Recognition of a THUMP domain surface by an antibody Fv

A protein surface that mixes charged side chains, exposed aromatic rings and bare helical backbone poses a problem of matching. A binder must compensate the polar groups it takes out of water while fitting closely against the nonpolar ones beside them. The target here, the THUMP domain of the tRNA sulfurtransferase from Aliivibrio salmonicida, presents such a surface to an antibody Fv. All structures and effects on binding described here are computed predictions, not laboratory measurements.

Target sequence: NQVLTAVTHTPGIHHTLEVKQTAFADMHDIYEQCLEMNREIIEGKTFCVRVKRRGTHPFTSIELERYVGGGLNQAVESAKVKLKNPDVTVKFEVENEKLNLVIAR

Starting Fv: VH: DVKLVESGGGLVKPGGSLKLSCAASGFTFSKYDMSWVRQTPEKRLEWVAIIIVIENETYYSDSVKGRFTISRDNAKNTLYLQMSSLKSEDTAMYYCTRLGDDYVTYPYMAYWGQGTSVTVSS VL: DIQMTQSPASLSASVGETVTITCRASGNILIFLAWYQQKQGKSPQLLVYNANNLADGVPSRFSGSGSGTQYSLKINSLQPEDFGSYYCQHYASLPLTFGGGTKLEIK

In silico complex, binder last:
Amino acid sequence: NQVLTAVTHTPGIHHTLEVKQTAFADMHDIYEQCLEMNREIIEGKTFCVRVKRRGTHPFTSIELERYVGGGLNQAVESAKVKLKNPDVTVKFEVENEKLNLVIAR
Amino acid sequence: DVKLVESGGGLVKPGGSLKLSCAASGFTFSKYDMSWVRQTPEKRLEWVAIIIVIENETYYSDSVKGRFTISRDNAKNTLYLQMSSLKSEDTAMYYCTRLGDDYVTYPYMAYWGQGTSVTVSS
Amino acid sequence: DIQMTQSPASLSASVGETVTITCRASGNILIFLAWYQQKQGKSPQLLVYNANNLADGVPSRFSGSGSGTQYSLKINSLQPEDFGSYYCQHYASLPLTFGGGTKLEIK
């Protein structure tokens, strides 16, 4: 596992994000890792899942977003999925064989 | 009340074509993913095609890919299934379905129409 | 592709009995499993979604359970209107696939 720093570009402001880079086996494994990272953050809040994919995978971005979003929604009873203007965006990247989970917002 | 009414079924010869329609009412049609599901004479249920609201992306079962086209007309609240190169194994009751009703649309069939019968026979 | 193996294919039971129908997925579907009821001559209707959530208007004698690859539909205290066919269906990925169905008949 690795902690990596990424720079994002927002007009007038530059943000640095920390990510945890891990391996994954399948969508279920990605879901489990996302749950561990985000359970407390989404409790009592609305959220959506956004996935950025690079490379070739046996799943699409929509399939992965639905799998993880549905899993989080079921596992965290107080959280609710909301696609527009959610309280929290659970964002992660899948780059080839690596999963980049956002640690800080 | 959600209402889905299929039409356009009938008897057709192998190799023929048929276009099914599904008139929708009781909900904001343009906001929901839609699907076609068929039931064979042996009572097996088979997913046929799905059209997703996002970018109107379409997906097909392998058994119909390249032969069937799902489409929708949001102005007319109507879902379509254009079928071509029909085979005897396409004989079934065809159901129009509206998929789940949450922000992350899940492709479980929340509402079903009454079905329209398609028979492919010499 | 994920295949659903549903059992039993048919089941006879008396009014008042409790029955259980099972589905096994060939791969992990987390909780993305629905159950449908189809009465004679009618269209299927949603009973359960996300493994254990009852659809609106479904009596509480129905319950769904399971996760991963093993799922069950339980009907407590069967009523005359519960006889018919039942199907499971997964939606964890494409293609969407159904179990082979269970015909529930009055004994």

Residues are numbered sequentially along each chain, not by an antibody scheme. Binder residues are marked heavy or light, and all others belong to the target. Each variant is compared with the template, the best design up to that point.

In the starting model, heavy D33 forms a salt bridge with target R66, and the heavy CDR3 loop lies across R66, G70, V81 and L83. Light L30, light F32 and light A92 gather around Y67, while the backbone of light L94 hydrogen-bonds to E63.

The first variant changes heavy T to H at position 105, heavy Y to A at position 106 and light L to F at position 30. It is computed to be unfavorable, and the template stands. In the starting model, heavy T105 makes a backbone hydrogen bond to R66, heavy Y106 covers R66 and G70, and light L30 rests on Y31 and Y67. The variant has no reliable pose, so the cause cannot be located.

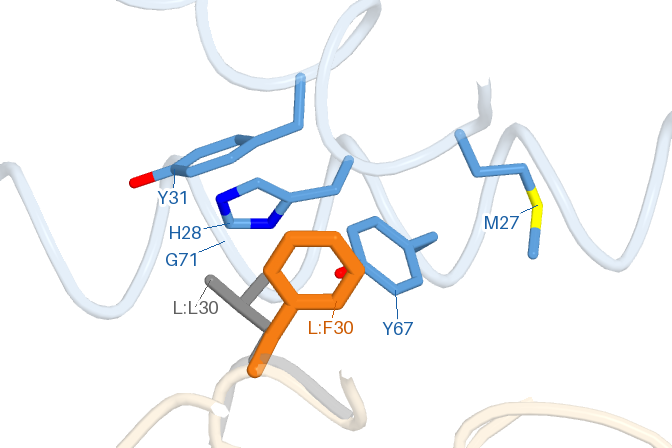
Light L to F at position 30 is overlaid on the template's pose, with the old side chain gray, the new one orange and target residues, including Y31 and Y67, blue. Only one of the repeated predictions is pictured each time, with dashes for its possible hydrogen bonds; the discussion ignores those that don't recur across predictions.

Heavy V to S at position 104, together with light I to K at position 31, is predicted to be beneficial, and both substitutions enter the template. The serine keeps the valine's contact with V81 but leaves R66, and the lysine only grazes Q74, where the isoleucine packed. Elsewhere, heavy E57 reaches I62 and the backbone of light L30 hydrogen-bonds to Q74, although heavy Y103 leaves V81. Since both new side chains touch less, the gain may come from the surrounding loops resettling.

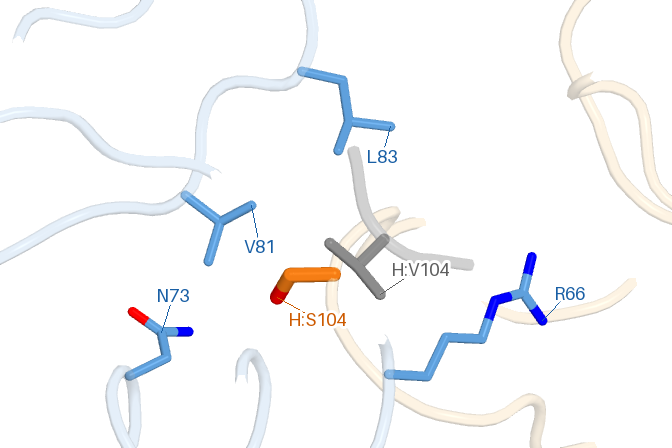
Heavy V to S at position 104 is shown with target R66, N73, V81 and L83.

A variant with light N to R at position 28 and light A to Y at position 92 is computed to be strongly unfavorable and is set aside. In the template, light N28 lies against H28 and light A92 against Y67. Larger side chains could crowd these contacts, but the model offers no dependable placement to confirm it.

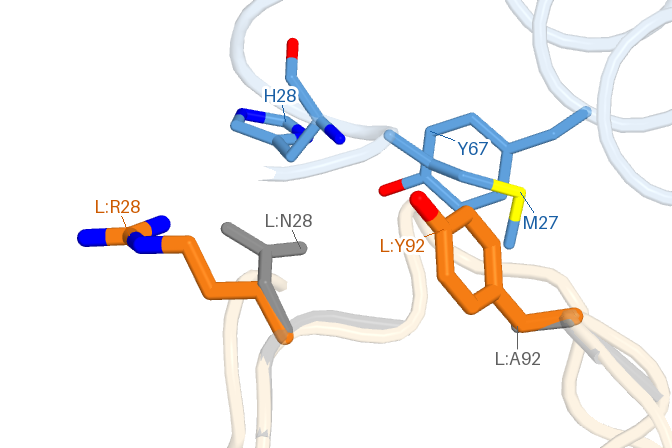
Light A to Y at position 92 and light N to R at position 28 are overlaid on the template's pose beside target M27, H28 and Y67.

In the heavy chain, Y to F at position 59, T to G at position 105 and Y to F at position 106 are together computed to be favorable, and all are carried forward. Heavy T105 only skims R66 and G70 in the outgoing template, whereas the glycine hydrogen-bonds to R66, backbone to backbone. Removing a branched side chain plausibly lets the main chains approach. Heavy F106 gives up the tyrosine's hydrogen bond to the E63 backbone but still covers E63 and R66, and heavy F59 lightly touches I62. Heavy Y103 regains V81 as heavy E57 leaves I62. The share due to each substitution is unknown.

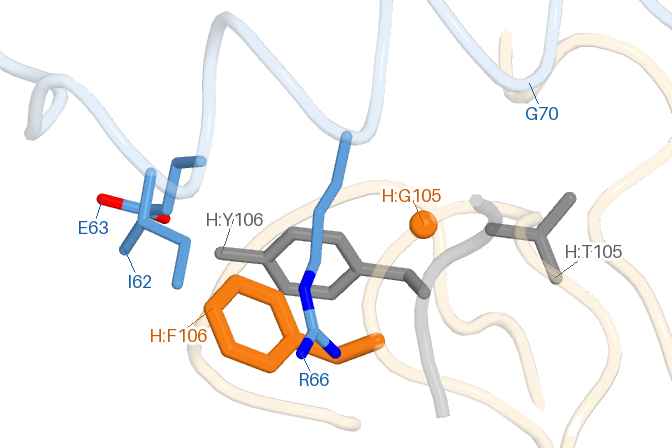
Heavy Y to F at position 106 and heavy T to G at position 105 are shown with target I62, E63, R66 and G70.

Combining heavy F to E at position 106, light L to V at position 30 and light F to R at position 32 is predicted to be strongly deleterious, so none is kept. No trustworthy pose emerges. The glutamate would replace a ring lying on E63 with a like charge, while the light substitutions alter residues that cover Y67, G70 and G71. Either disturbance could contribute.

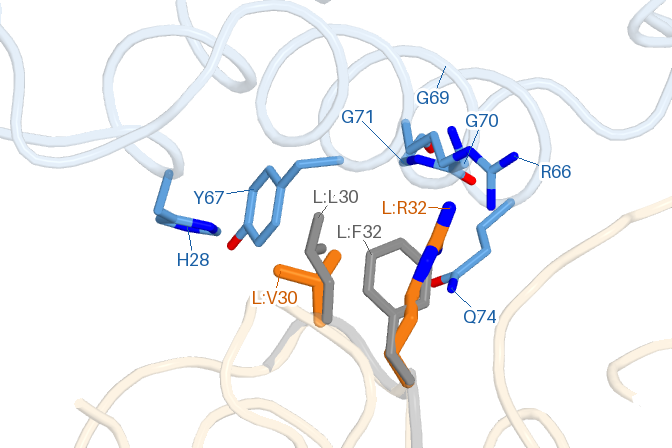
Light F to R at position 32 and light L to V at position 30 are overlaid on the template's pose near target Y67, G70, G71 and Q74.

Heavy S to R at position 104 with light F to S at position 32 is computed to be strongly unfavorable, leaving the template unchanged. Heavy S104 sits at the edge of G70, and light F32 covers G70 and Y67. The pair adds a long cation and removes a ring beside the same stretch of helix, but the complex is too uncertain to show which matters.

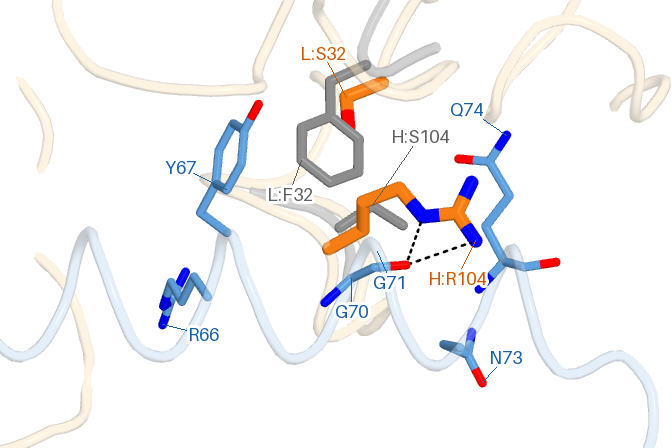
Heavy S to R at position 104 and light F to S at position 32 appear with target R66, Y67, G70 and Q74.

The next variant, heavy I to Q at position 52 with light L to K at position 94, is predicted to be deleterious and is dropped. The lysine forms a salt bridge with E63 in place of the leucine's packing and backbone hydrogen bond. The glutamine stays marginal near R66, and light K31 gains contact with Q74. An exposed ion pair competes with water and may not repay the close fit it replaces.

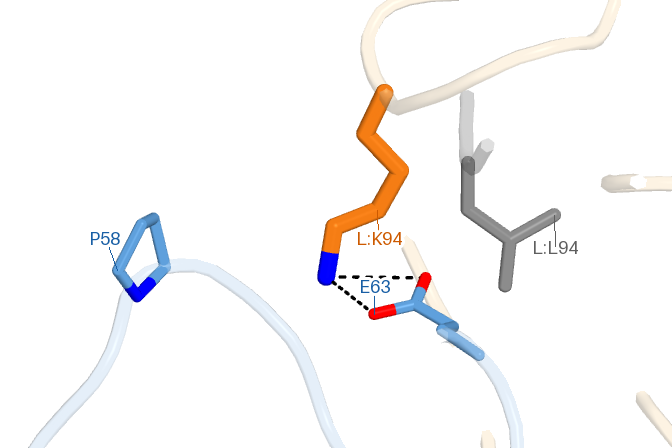
Light L to K at position 94 is shown with target P58 and E63.

For light F to E at position 32 and light A to G at position 92, the computed effect is strongly unfavorable, and the template is retained. Both original side chains lie against Y67. Stripping nonpolar cover from that ring is a possible cause, although the variant cannot be placed with confidence.

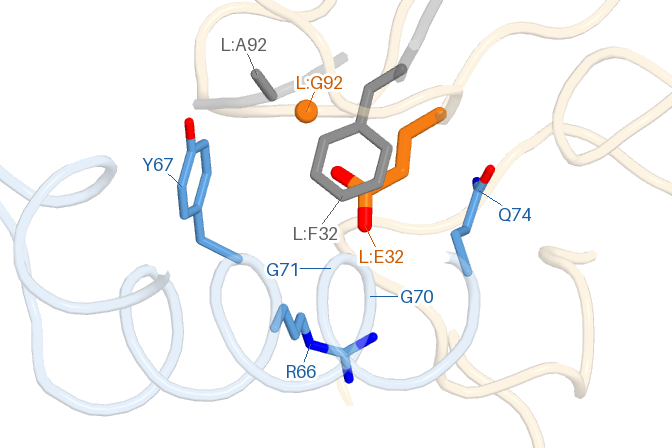
Light F to E at position 32 and light A to G at position 92 appear with target Y67, G70, G71 and Q74.

Heavy G to E at position 105, heavy F to N at position 106 and light F to W at position 32 are jointly predicted to be strongly deleterious and are discarded. They alter the residue bonded to the R66 backbone, the ring over E63 and R66, and the ring over Y67 and G70. Without a credible pose, these effects cannot be separated.

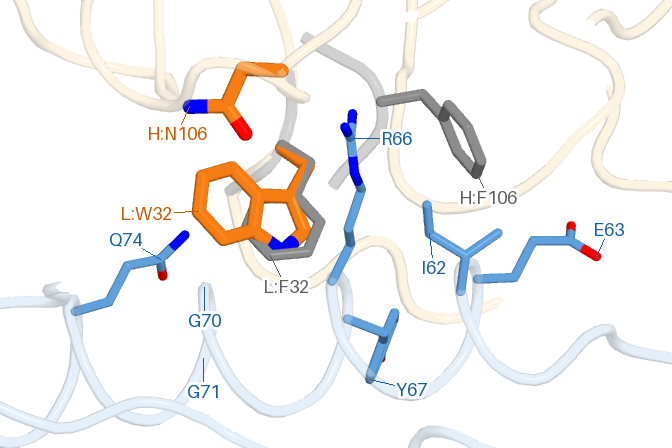
Light F to W at position 32 and heavy F to N at position 106 are overlaid on the template's pose near target E63, R66, Y67 and G70.

On its own, heavy G to Y at position 105 is computed to be strongly unfavorable, and the glycine stays. The tyrosine packs against R66 and L83, but the backbone hydrogen bond with R66 disappears and heavy F106 loses E63. Here the cost belongs to one substitution. A bulky side chain apparently finds contacts of its own only by displacing the loop.

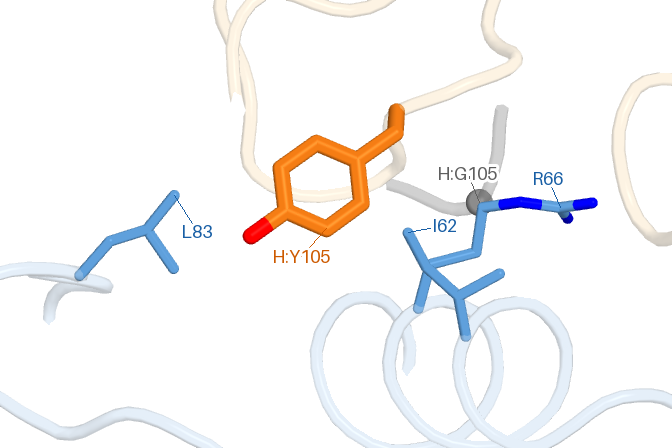
Heavy G to Y at position 105 is shown with target I62, R66 and L83, the template being overlaid on the variant's pose.

Another variant carries heavy D to T at position 33, light L to Y at position 30 and light L to S at position 94. It is predicted to be strongly deleterious and is not adopted. Threonine cannot keep the aspartate's salt bridge with R66, and the substitutions also replace the leucines lying on Y31 and Y67 and on E63. The binding mode is unresolved, so the lost charge is only one candidate cause.

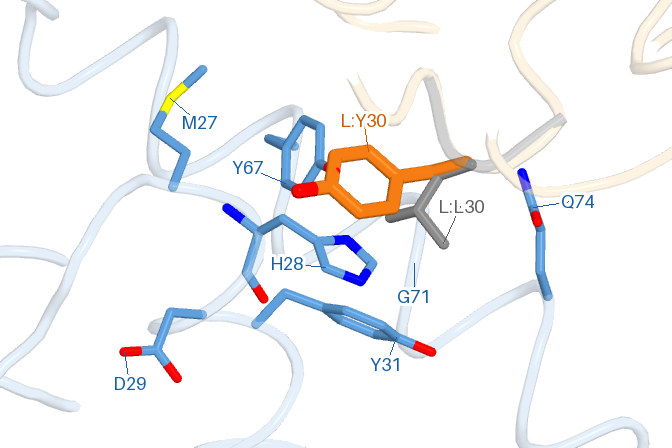
Light L to Y at position 30 is overlaid on the template's pose among target H28, Y31, Y67, G71 and Q74.

Heavy I to E at position 54, made alone, is predicted to be beneficial and joins the template. The isoleucine has no lasting contact with the target, whereas the glutamate lies against I62 and forms a salt bridge with R66. Heavy G105 gains a backbone hydrogen bond to R66, while light N28 loses a hydrogen bond to H28 and light L94 its packing on E63. Arginine can engage several acceptors at once, which probably explains why another carboxylate helps even with heavy D33 in place.

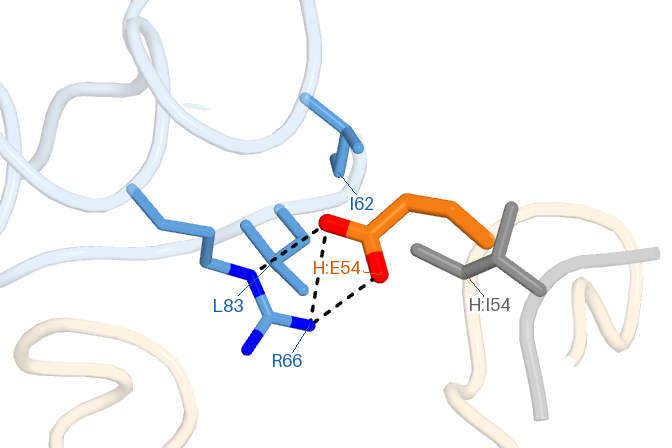
Heavy I to E at position 54 is shown with target I62, R66 and L83.

In the light chain, K to F at position 31, F to V at position 32 and S to Y at position 93 are computed to be strongly unfavorable as a set, and the template holds. Light F32 covers Y67, G70 and Q74, but the valine makes no stable contact. Light F31, like the lysine, only brushes Q74. Light Y93 gains packing on M27 and Y67, light L30 on H28 and light L94 on E63. These additions seem not to offset the lost ring contacts, the lost backbone bond from light L30 to Q74 and the withdrawal of heavy Y103 from R66.

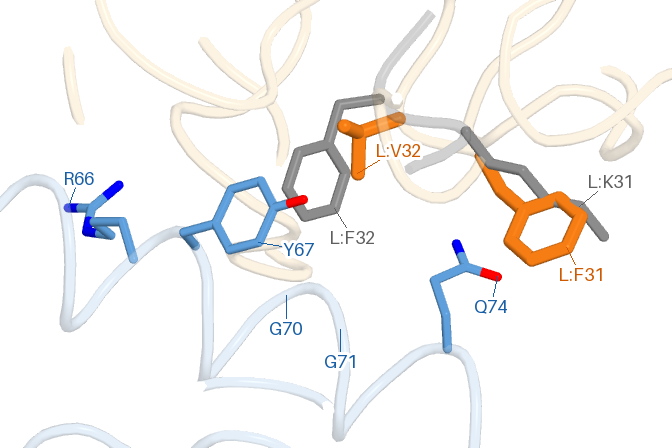
Light F to V at position 32 and light K to F at position 31 appear with target Y67, G70 and Q74.

Pairing heavy D to E at position 33 with light F to N at position 32 is computed to be favorable, and both pass into the template. The longer acid preserves the salt bridge with R66, and the asparagine stays on G70 while giving up packing on Y67 and Q74. Heavy S104 now hydrogen-bonds to the G70 backbone, and heavy E54 reaches L83, though it also nears the like charge of E65. Heavy Y103 leaves R66, and the bonds from heavy G105 to the R66 backbone and from light L30 to Q74 are lost. This mixed exchange does not clearly explain the gain, but it shows that the model can do without a ring at light position 32 in this setting.

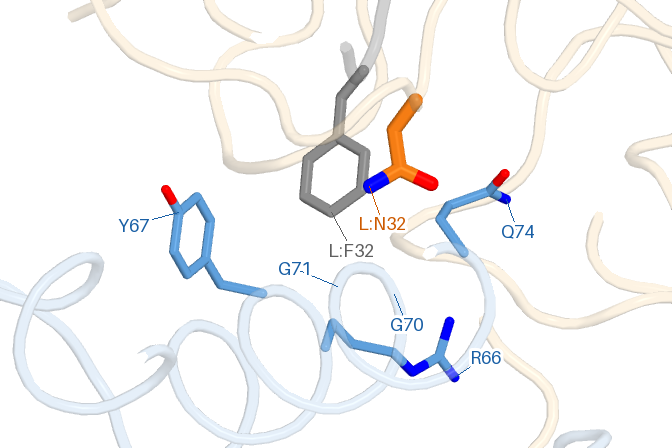
Light F to N at position 32 is shown with target R66, Y67, G70 and Q74.

Heavy V to T at position 53, heavy F to Y at position 59 and light N to K at position 52 are predicted to be deleterious together and are not retained. Heavy F59 packs against I62, whereas the tyrosine merely skims T60 and I62. The threonine loses a faint contact with L83, and the lysine scarcely reaches E77. Heavy E57 gains I62 and the light chain gains hydrogen bonds to Q74, but heavy E54 leaves L83, and the bonds from heavy S104 to G70 and heavy G105 to R66 break. The losses in the heavy chain appear to weigh more.

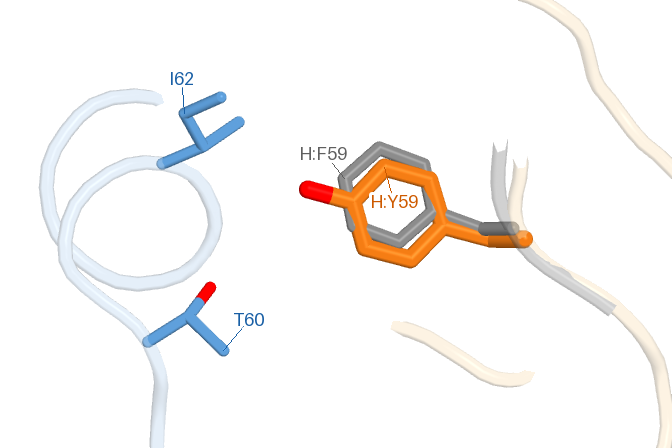
Heavy F to Y at position 59 is shown with target T60 and I62.

With heavy F to L at position 59 and heavy F to Y at position 106, the variant is computed to be strongly unfavorable, so both phenylalanines remain. Each touches I62 in the template, and neither replacement does, although the tyrosine still covers E63 and R66. Heavy S104 takes over V81 from heavy Y103, and light N32 replaces heavy S104 in bonding to Q74. Uncovering I62 is a plausible source of the penalty.

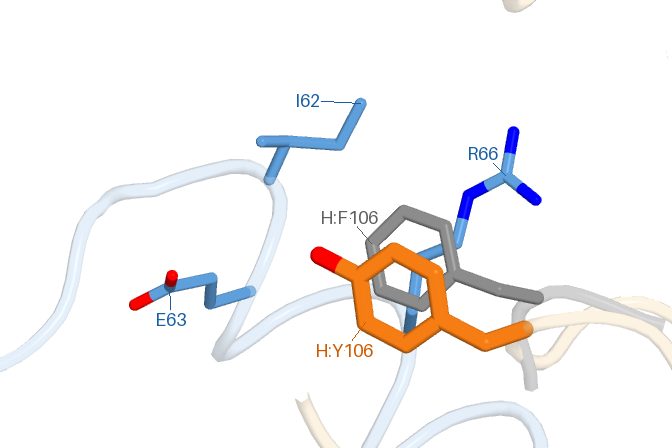
Heavy F to Y at position 106 is shown with target I62, E63 and R66.

Heavy F to Y at position 59 with light Y to F at position 91 is predicted to be deleterious, and the template is kept. Light position 91 has no persistent contact with either residue. Heavy Y59 again only grazes T60 and I62, heavy E54 again leaves L83, and heavy S104 loses its bond to G70. The repeated pattern implicates the added hydroxyl, though no variant tests it alone.

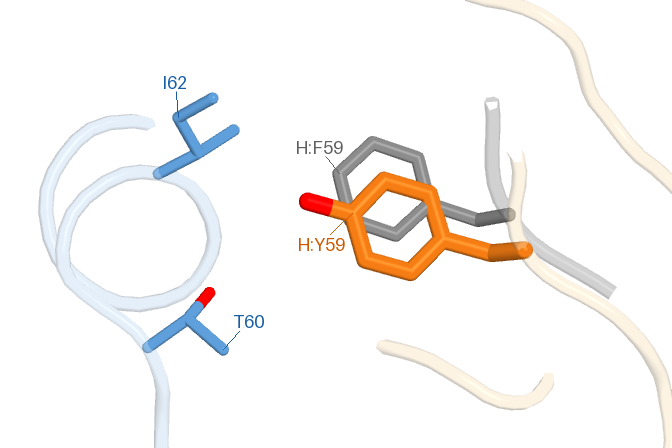
Heavy F to Y at position 59 appears beside target T60 and I62.

The best design overall therefore carries heavy E33, E54, F59, S104, G105 and F106, with light K31 and N32. It is computed to be far more favorable than the start, and its interface is predicted with confidence.

Final Fv: VH: DVKLVESGGGLVKPGGSLKLSCAASGFTFSKYEMSWVRQTPEKRLEWVAIIIVEENETFYSDSVKGRFTISRDNAKNTLYLQMSSLKSEDTAMYYCTRLGDDYSGFPYMAYWGQGTSVTVSS VL: DIQMTQSPASLSASVGETVTITCRASGNILKNLAWYQQKQGKSPQLLVYNANNLADGVPSRFSGSGSGTQYSLKINSLQPEDFGSYYCQHYASLPLTFGGGTKLEIK

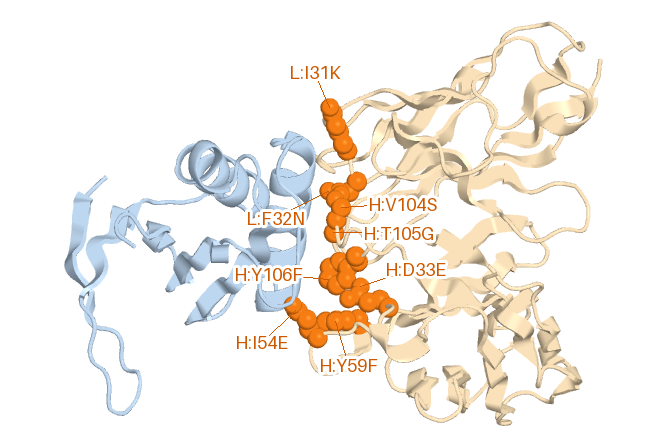
The whole final complex is shown with the target pale blue, the binder pale orange and the side chains that differ from the start as orange spheres.

The predictions favor a binder that meets this target's arginines with carboxylates. Heavy E33 pairs with R66, and heavy E54, the only gain traced to a single substitution, pairs with R66 at first and with R50 in the final model. They also favor small residues where heavy CDR3 meets the helix: glycine at position 105 for a backbone bond to R66, and serine at position 104 for bonds to G70 and Q74. Around these polar contacts, the preferred cover is phenylalanine at heavy positions 59 and 106 over I62, with heavy Y103 on V81 and L83.

In the light chain, the favored design keeps compact residues around Y67, namely N28, L30 and A92, and retains light L94 against E63. Light K31 and light N50 meet Q74. Light position 32 touches G70 as either phenylalanine or asparagine, while its other replacements, always made in combination, fare poorly. The predictions argue most directly against bulk at heavy position 105. More tentatively, they disfavor uncovering I62, crowding Y67, removing the ring at heavy position 106, and trading close packing and a backbone hydrogen bond for a salt bridge to E63.